Interviewer: The target is a DUF736 domain-containing protein from Pseudomonadota, and the site spans several strands and their neighbouring loops. The binder is an antibody Fv, numbered sequentially along each chain.

Target: MAQIGQFTRTATGYSGQLRSFGLDEQLVIIPAEPSDAKNAPDYRVYLDSEDGPEVGPAWKDASEHAGEFLSLKLDGPIFPFPIRARLFQSGDDPSSWGLHWKRPRKREDQE

Starting design: VH: EVQLQQSGGELAKPGASVKMSCKSSGYNFTLHSMHWAKQAAGAGLEWIGYIYADTGTTAYNAAFKGKATLAADKSSSTAYMAAAALTSEDSAVYYCARLHIRYQSYWGQGTTLTVSS VL: DVLMTQAPLTLPVSLGDQASISCRSSQALSYSNGSTSLEWYLQKPGQSPALLIYKASNRASGVPDRFSGSGSGTDFTLKISRVEAEDLGVYYCFQLFHNLGTFGGGTKLEIK

Here is the predicted structure of the unmutated complex.
Amino acid sequence: MAQIGQFTRTATGYSGQLRSFGLDEQLVIIPAEPSDAKNAPDYRVYLDSEDGPEVGPAWKDASEHAGEFLSLKLDGPIFPFPIRARLFQSGDDPSSWGLHWKRPRKREDQE
Amino acid sequence: EVQLQQSGGELAKPGASVKMSCKSSGYNFTLHSMHWAKQAAGAGLEWIGYIYADTGTTAYNAAFKGKATLAADKSSSTAYMAAAALTSEDSAVYYCARLHIRYQSYWGQGTTLTVSS
Amino acid sequence: DVLMTQAPLTLPVSLGDQASISCRSSQALSYSNGSTSLEWYLQKPGQSPALLIYKASNRASGVPDRFSGSGSGTDFTLKISRVEAEDLGVYYCFQLFHNLGTFGGGTKLEIK
């Protein structure tokens, strides 16, 4: 997976840049309000600041090989296509997080 | 509804240690940072630091490095603050708070620490 | 670290007066998009602090419109257009810019 952004875990969530696909955008990732809905997001992603437009949901996720990460779905007028990405801790620093692009499967291209 | 319930008041002797708790409910504890603040009698609020329970990430006011230690237990949704080598200057009310989000901030009721001279 | 300086330290007022409290930061508190990371809290006697204003000018839920915040950069002001008895207490400005928090020294709003 290609790295498309760099984020920092802050007191209020994650904050960082998306620099790929012709984009150079500040994003903030803020905890979502509690919800009983099935598959409710854990986080919401905003442009520029928490007052900016919402550009997608995020969830806490895990795999045996990668450990814990966030799964992001980014979409909105500024995006050339819906972006699926994963946010992983970078190295030993628990505050440093890399955003990695997940290339769409060929099945997704048919929809 | 978000609630932060702090542990009861503490009486300690100089040189002792204390560990106080802040139990949260009404939100997902692991997604938010928990902040701590000190308020000595007749004084203003001092920010101590925060902990992000999910990763154990902390940040501290330089004045409290080596004095305060923040911890969290994800399974019980409880944050802790420990203080060591207590002096009378550590006598204060200590608050936990979920701060600085786009909806609201929430504060515990405070824990009073009295260090006898 | 960011220093937060409030003035005045004590503000005696009569009920119905306008009150004005200032807060100055040692560094600018603006994000690149121009939004400002500055909050105001009120601590009433015997209570925990409660949020009044976030982002320098936005009232928190349930805060009366007689409270208004303004300012940008390093200079911020909280105004109360008509002071009521429930407004008495200590006001704090607060910043969490760059992931390290700082309260101002506080301004006690009191009668006379």

How does it sit?

Designer: Its heavy-chain loops meet the target around Arg9, Ala11, Pro31 and Lys60, while the light chain reaches Ala11, Ser49 and Asp51. All structures and outcomes here are computed, so they are plausible guesses rather than measurements. Each step builds on the best design so far, the template.

Interviewer: What comes of proline in place of heavy Leu31, with arginine in place of both heavy Tyr103 and light Leu96?

Designer: The design ranks far worse, with no reliable pose. Leu31 nestles among target Pro31, Asp42, Tyr43 and Lys60, Tyr103 rests on target Glu33, and Leu96 on target Ala11. Proline may distort its loop, but no single change can be blamed.

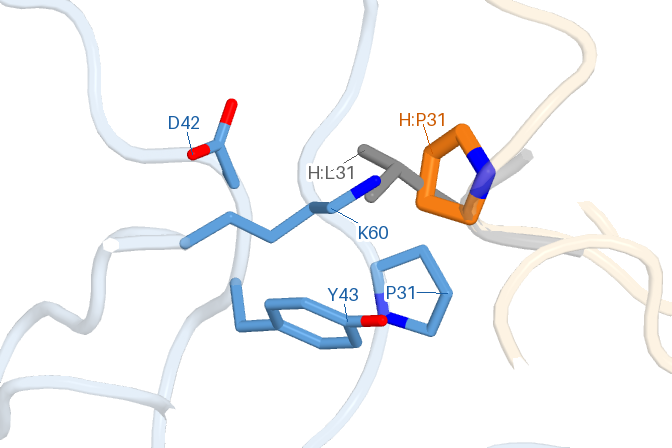
Proline in place of heavy Leu31, overlaid on the earlier pose, with the old side chain gray, the new orange, and target Pro31, Asp42, Tyr43 and Lys60 blue. The close-ups each come from a single predicted structure, whose polar contacts are dashed; the text goes by what most predictions agree on, which may be fewer bonds.

Interviewer: And leucine in place of heavy Tyr50, lysine in place of heavy Tyr103 and tyrosine in place of light Asn33?

Designer: Predicted affinity is far lower. In the template, Tyr50 touches target Ala11 and Asn33 hydrogen-bonds to target Ser49. The variant's placement is too uncertain to show what replaces them.

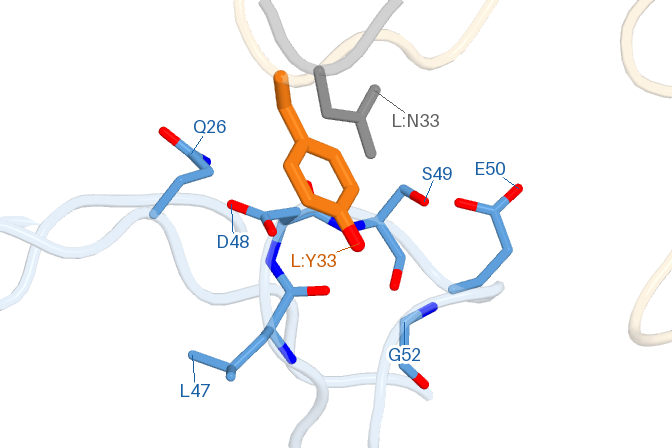
Tyrosine in place of light Asn33, overlaid on the earlier pose near target Asp48 and Ser49.

Interviewer: What about asparagine in place of heavy Thr55, proline in place of heavy Ile101 and lysine in place of heavy Gln104?

Designer: That ranks far better and becomes the template. Thr55 only grazes the target, whereas Asn55 hydrogen-bonds to its Arg9, Gln89 and Pro94 backbone. Pro101 lies against target Thr12 and Glu50, where isoleucine has no lasting contact; position 104 has none either way. Heavy Tyr52 also trades bonds to target Arg9 and Tyr14 for the backbone of Thr10 and Ala11. The gain belongs to the set.

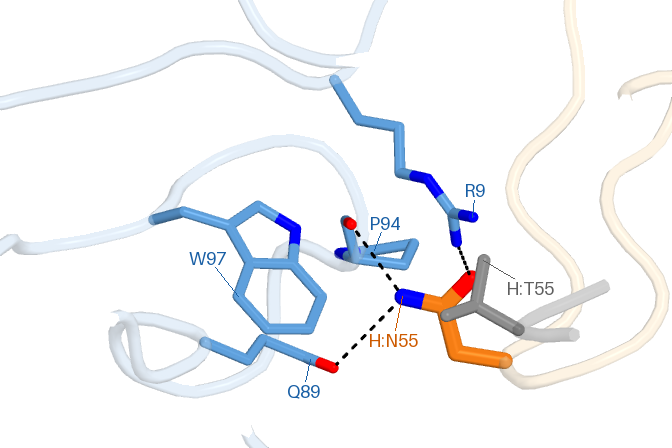
Asparagine in place of heavy Thr55, with target Arg9, Gln89, Pro94 and Trp97.

Interviewer: Aspartate in place of light Asn99?

Designer: It ranks worse. Both side chains touch target Thr10 and bond to the Ala11 backbone, but heavy Tyr52 loses its hold on those residues. The added charge may unsettle the fit around that loop.

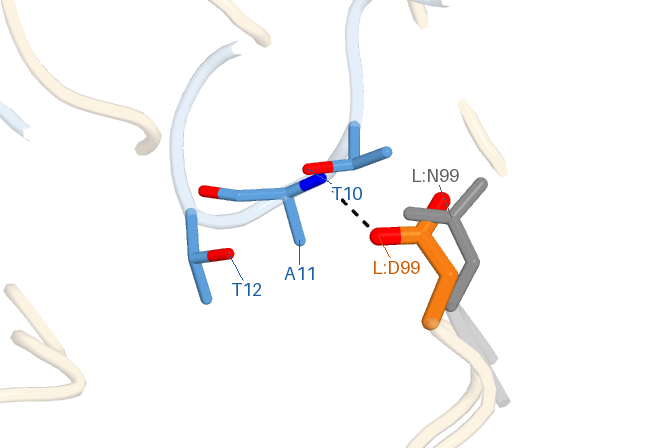
Aspartate in place of light Asn99, with target Thr10, Ala11 and Thr12.

Interviewer: Tyrosine in place of both heavy Leu31 and light Ser35, with valine in place of heavy Ser33?

Designer: This is expected to be a far weaker binder, and its pose is unresolved. Ser33 hydrogen-bonds to the target's Ala11 backbone and Ser35 to its Asp51. Valine lacks a hydroxyl and tyrosine holds one much farther out, so both bonds may be lost.

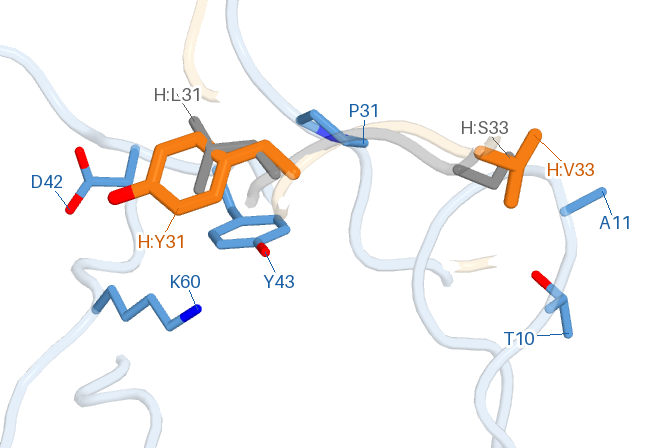
Tyrosine in place of heavy Leu31 and valine in place of heavy Ser33, with target Ala11, Pro31 and Asp42.

Interviewer: Suppose tyrosine in place of light Ser35 comes with asparagine in place of heavy Thr30 and arginine in place of heavy Tyr50?

Designer: It ranks far worse, without a dependable pose. Thr30 bonds to target Lys60, and Tyr50 covers target Thr10 and Ala11. Arginine could bring unwelcome charge near target Arg9, though that is conjecture.

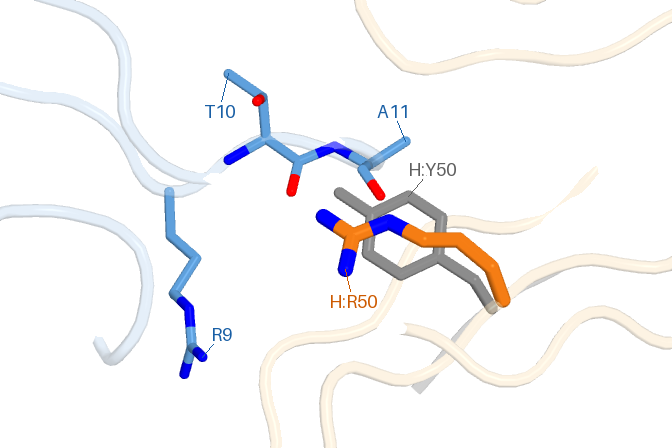
Arginine in place of heavy Tyr50, overlaid on the earlier pose near target Arg9, Thr10 and Ala11.

Interviewer: How about histidine in place of heavy Tyr52, tyrosine in place of heavy Pro101 and phenylalanine in place of light Leu96?

Designer: Predicted affinity is far lower, and the new contacts cannot be read. All three template residues meet the target stretch from Arg9 to Gly13. Histidine may fall short of Tyr52's backbone partners, while the larger rings may crowd the loop.

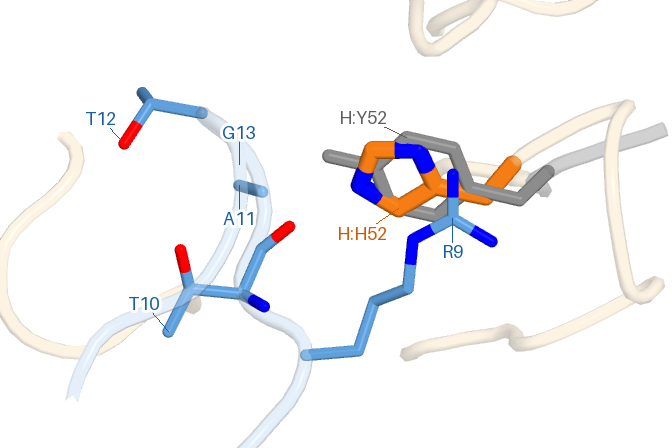
Histidine in place of heavy Tyr52, overlaid on the earlier pose beside target Arg9 through Gly13.

Interviewer: And leucine in place of heavy Tyr52, phenylalanine in place of heavy Pro101 and threonine in place of light Ser35?

Designer: That ranks worse. Leu52 still touches target Arg9 but, lacking a hydroxyl, gives up the backbone bonds. Phe101 shifts onto target Ile30 and Pro31, and Thr35 loses target Asp51. Heavy Asp54 also loses its salt bridge to target Lys60.

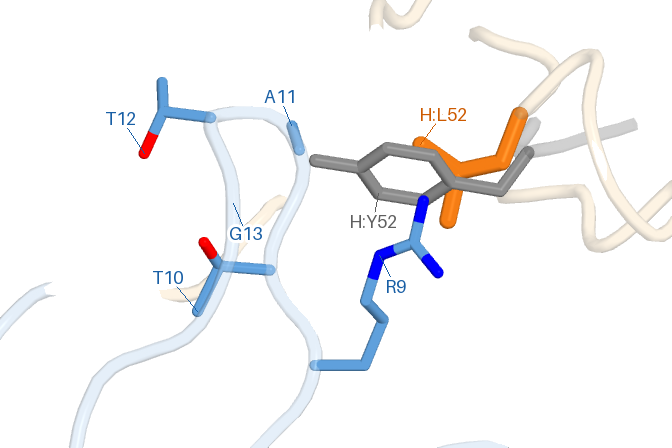
Leucine in place of heavy Tyr52, with target Arg9 through Gly13.

Interviewer: What does alanine in place of heavy Ser33 do?

Designer: Predicted affinity is about the same, so the template stays. The bond to the target's Ala11 backbone gives way to a faint touch, suggesting that this hydroxyl is dispensable. If valine hurts here, bulk is the likelier reason.

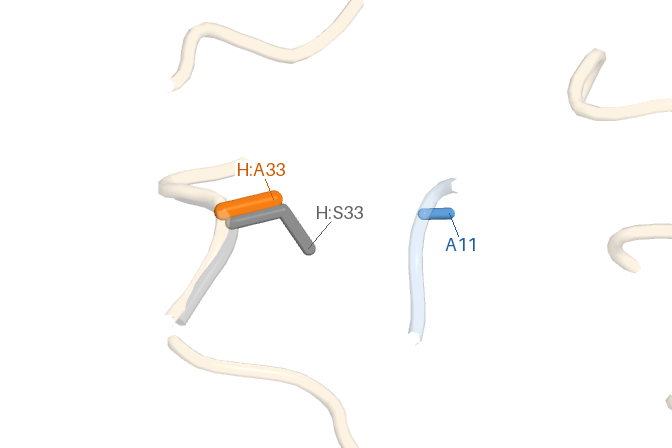
Alanine in place of heavy Ser33, with target Ala11.

Interviewer: Tyrosine in place of heavy His32, aspartate in place of light Asn33 and phenylalanine in place of light Ala60?

Designer: The design ranks better, and all three carry forward. Tyr32 rests on target Pro31 as histidine does, Asp33 only brushes target Ser49 where asparagine bonds to it, and position 60 makes no steady contact. The contacts don't explain this gain.

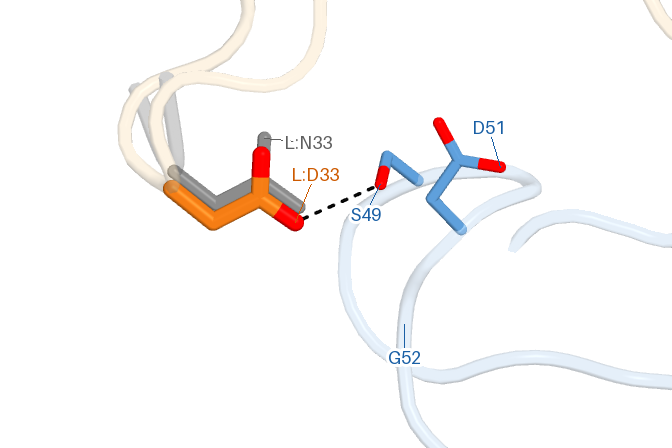
Aspartate in place of light Asn33, with target Ser49, Asp51 and Gly52.

Interviewer: What happens with glycine in place of heavy His100?

Designer: Predicted affinity is higher, making this the template. Histidine's contacts with target Thr12 and Ile30 disappear, including a backbone bond, but heavy Pro101 now settles onto target Ile30 and Pro31, and heavy Arg102 onto Ile30. Removing the side chain seems to let its neighbours fit more closely.

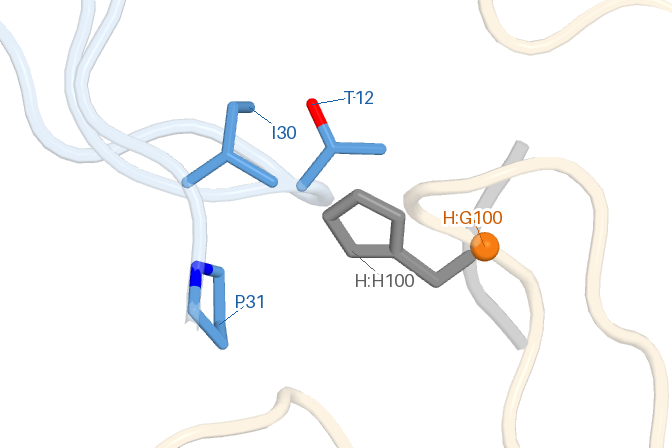
Glycine in place of heavy His100, with target Thr12, Ile30 and Pro31.

Interviewer: Isoleucine in place of heavy Tyr50?

Designer: It ranks far worse, and no trustworthy pose emerges. Tyr50 merely leans on target Ala11, yet this step isolates its importance. Perhaps the ring also supports the surrounding binder loops, which would fit the steps containing leucine and arginine here.

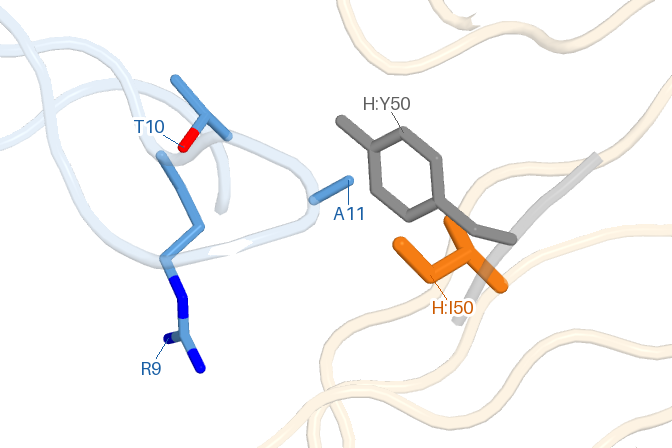
Isoleucine in place of heavy Tyr50, with target Arg9, Thr10 and Ala11.

Interviewer: And histidine in place of heavy Ser33, with glutamate in place of both heavy Asp54 and light Asp33?

Designer: A far weaker binder is expected, with its placement in doubt. In the template, Asp54 forms salt bridges with target Arg9 and Lys60, and light Asp33 now bonds to target Ser49. Longer acids may overshoot, and histidine may crowd target Ala11.

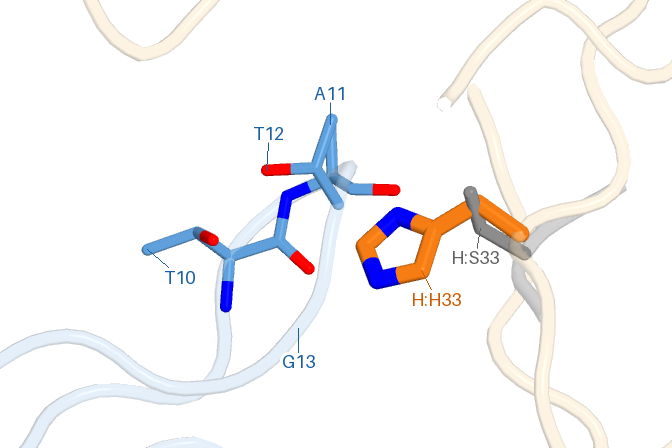
Histidine in place of heavy Ser33, overlaid on the earlier pose beside target Thr10 through Gly13.

Interviewer: What about glutamine in place of heavy Asp54, alone?

Designer: Predicted affinity is far lower. Glutamine hydrogen-bonds to target Lys60 and Glu68, but a neutral amide cannot keep the salt bridges, and heavy Tyr52 lets go of target Thr10 and Ala11. The negative charge appears to anchor this binder loop.

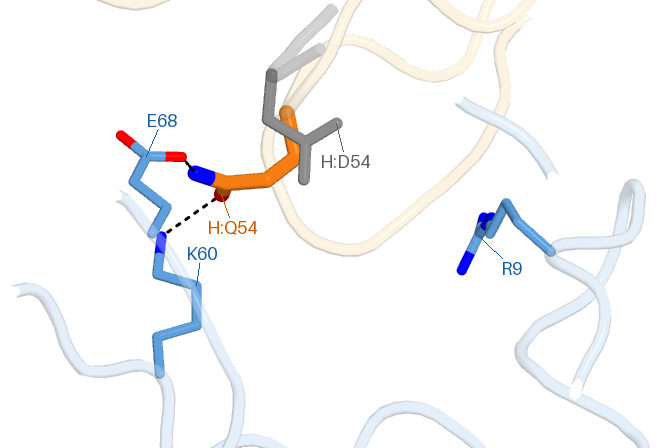
Glutamine in place of heavy Asp54, with target Arg9, Lys60 and Glu68.

Interviewer: Histidine in place of heavy Tyr32, isoleucine in place of heavy Pro101 and aspartate in place of light Asn99?

Designer: Together they rank far worse. His32 keeps target Pro31, but Ile101 loses target Ile30. Heavy Tyr52 again drops its bonds to target Thr10 and Ala11, as with Asp99 alone, and the two reversions may add to that cost.

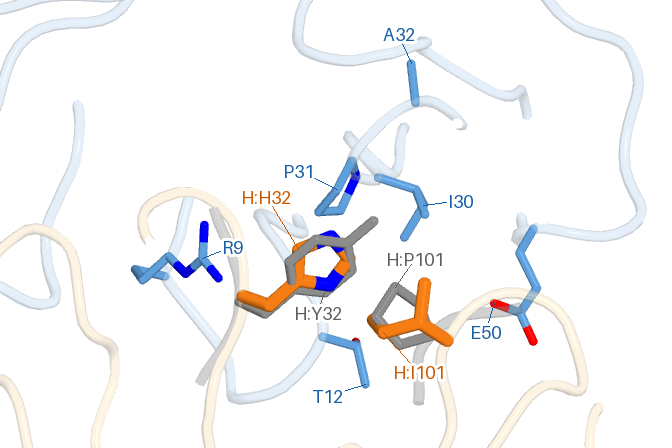
Isoleucine in place of heavy Pro101 and histidine in place of heavy Tyr32, with target Thr12, Ile30 and Pro31.

Interviewer: How do tyrosine in place of heavy Leu31, glutamine in place of heavy Asn55 and histidine in place of light Ser32 fare?

Designer: They rank about level with the template, which stays. Tyr31 keeps leucine's contacts and adds a bond to target Asp42. Gln55 retains target Arg9 but exchanges Pro94 for Glu68 and Trp97, while His32 skims target Asp48. New contacts need not raise predicted affinity.

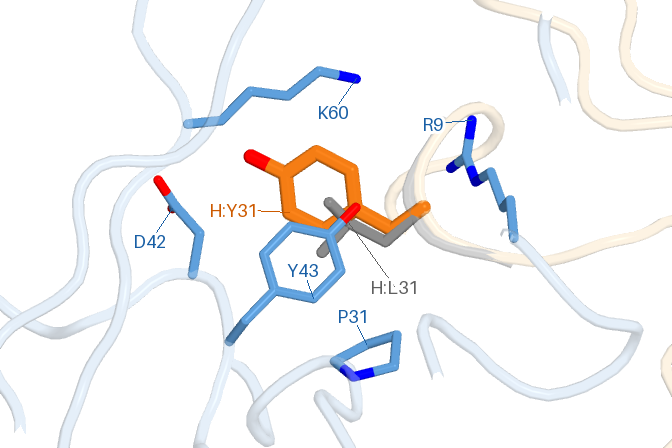
Tyrosine in place of heavy Leu31, with target Pro31, Asp42, Tyr43 and Lys60.

Interviewer: And valine in place of heavy Tyr32, with arginine in place of both heavy Asn55 and light Ser32?

Designer: That is expected to be a far weaker binder. Val32 still meets target Pro31, and light Arg32 gains a salt bridge to target Asp48. Arg55, however, leaves target Arg9 and Pro94 for Glu68, Gln89 and Trp97. Heavy Asp54 loses its bridge to target Lys60, and heavy Thr57 its bond to target Pro94, so the long cation may disrupt its neighbours.

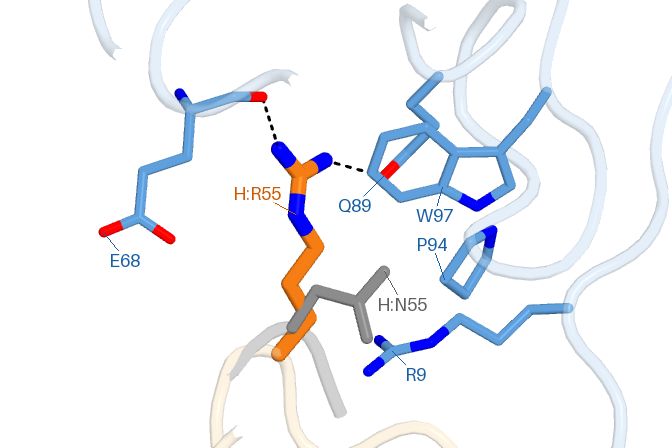
Arginine in place of heavy Asn55, with target Arg9, Glu68, Gln89, Pro94 and Trp97.

Interviewer: Which design is best overall?

Designer: The template from the glycine step, which ranks far better than the start and has a confidently predicted interface. It carries heavy Tyr32, Asn55, Gly100, Pro101 and Lys104, with light Asp33 and Phe60.

Its sequence: VH: EVQLQQSGGELAKPGASVKMSCKSSGYNFTLYSMHWAKQAAGAGLEWIGYIYADNGTTAYNAAFKGKATLAADKSSSTAYMAAAALTSEDSAVYYCARLGPRYKSYWGQGTTLTVSS VL: DVLMTQAPLTLPVSLGDQASISCRSSQALSYSDGSTSLEWYLQKPGQSPALLIYKASNRFSGVPDRFSGSGSGTDFTLKISRVEAEDLGVYYCFQLFHNLGTFGGGTKLEIK

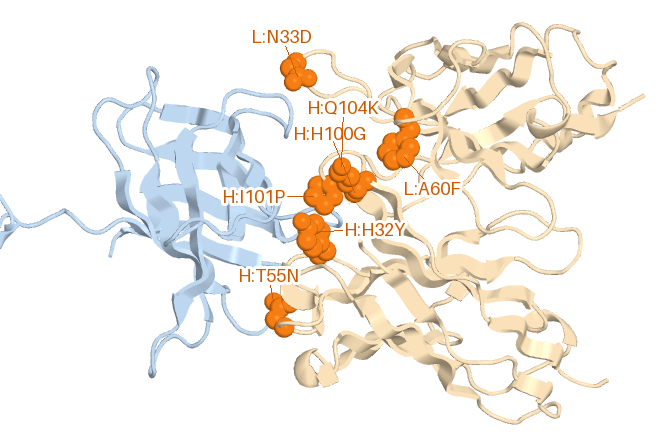
The whole final complex, with the target pale blue, the binder pale orange and side chains that differ from the start as orange spheres.

Interviewer: What does this target want from a binder?

Designer: The predictions favor a close fit around the target's Thr10 to Gly13 loop: tyrosine at heavy 50, tyrosine at heavy 52 bonding to the backbone, a small residue at heavy 33, and neutral asparagine at light 99. Target Arg9 and Lys60 suit aspartate at heavy 54, with an amide beside it at 55. Target Ile30 and Pro31 suit proline at heavy 101 following glycine at 100, while heavy 31 appears to accept leucine or tyrosine.

They argue against removing the ring at heavy 50, neutralizing heavy 54 or putting an acid at light 99. Bulk at heavy 33, shorter side chains at heavy 52 and arginine at heavy 55 also look unfavorable, though those appear only alongside other changes.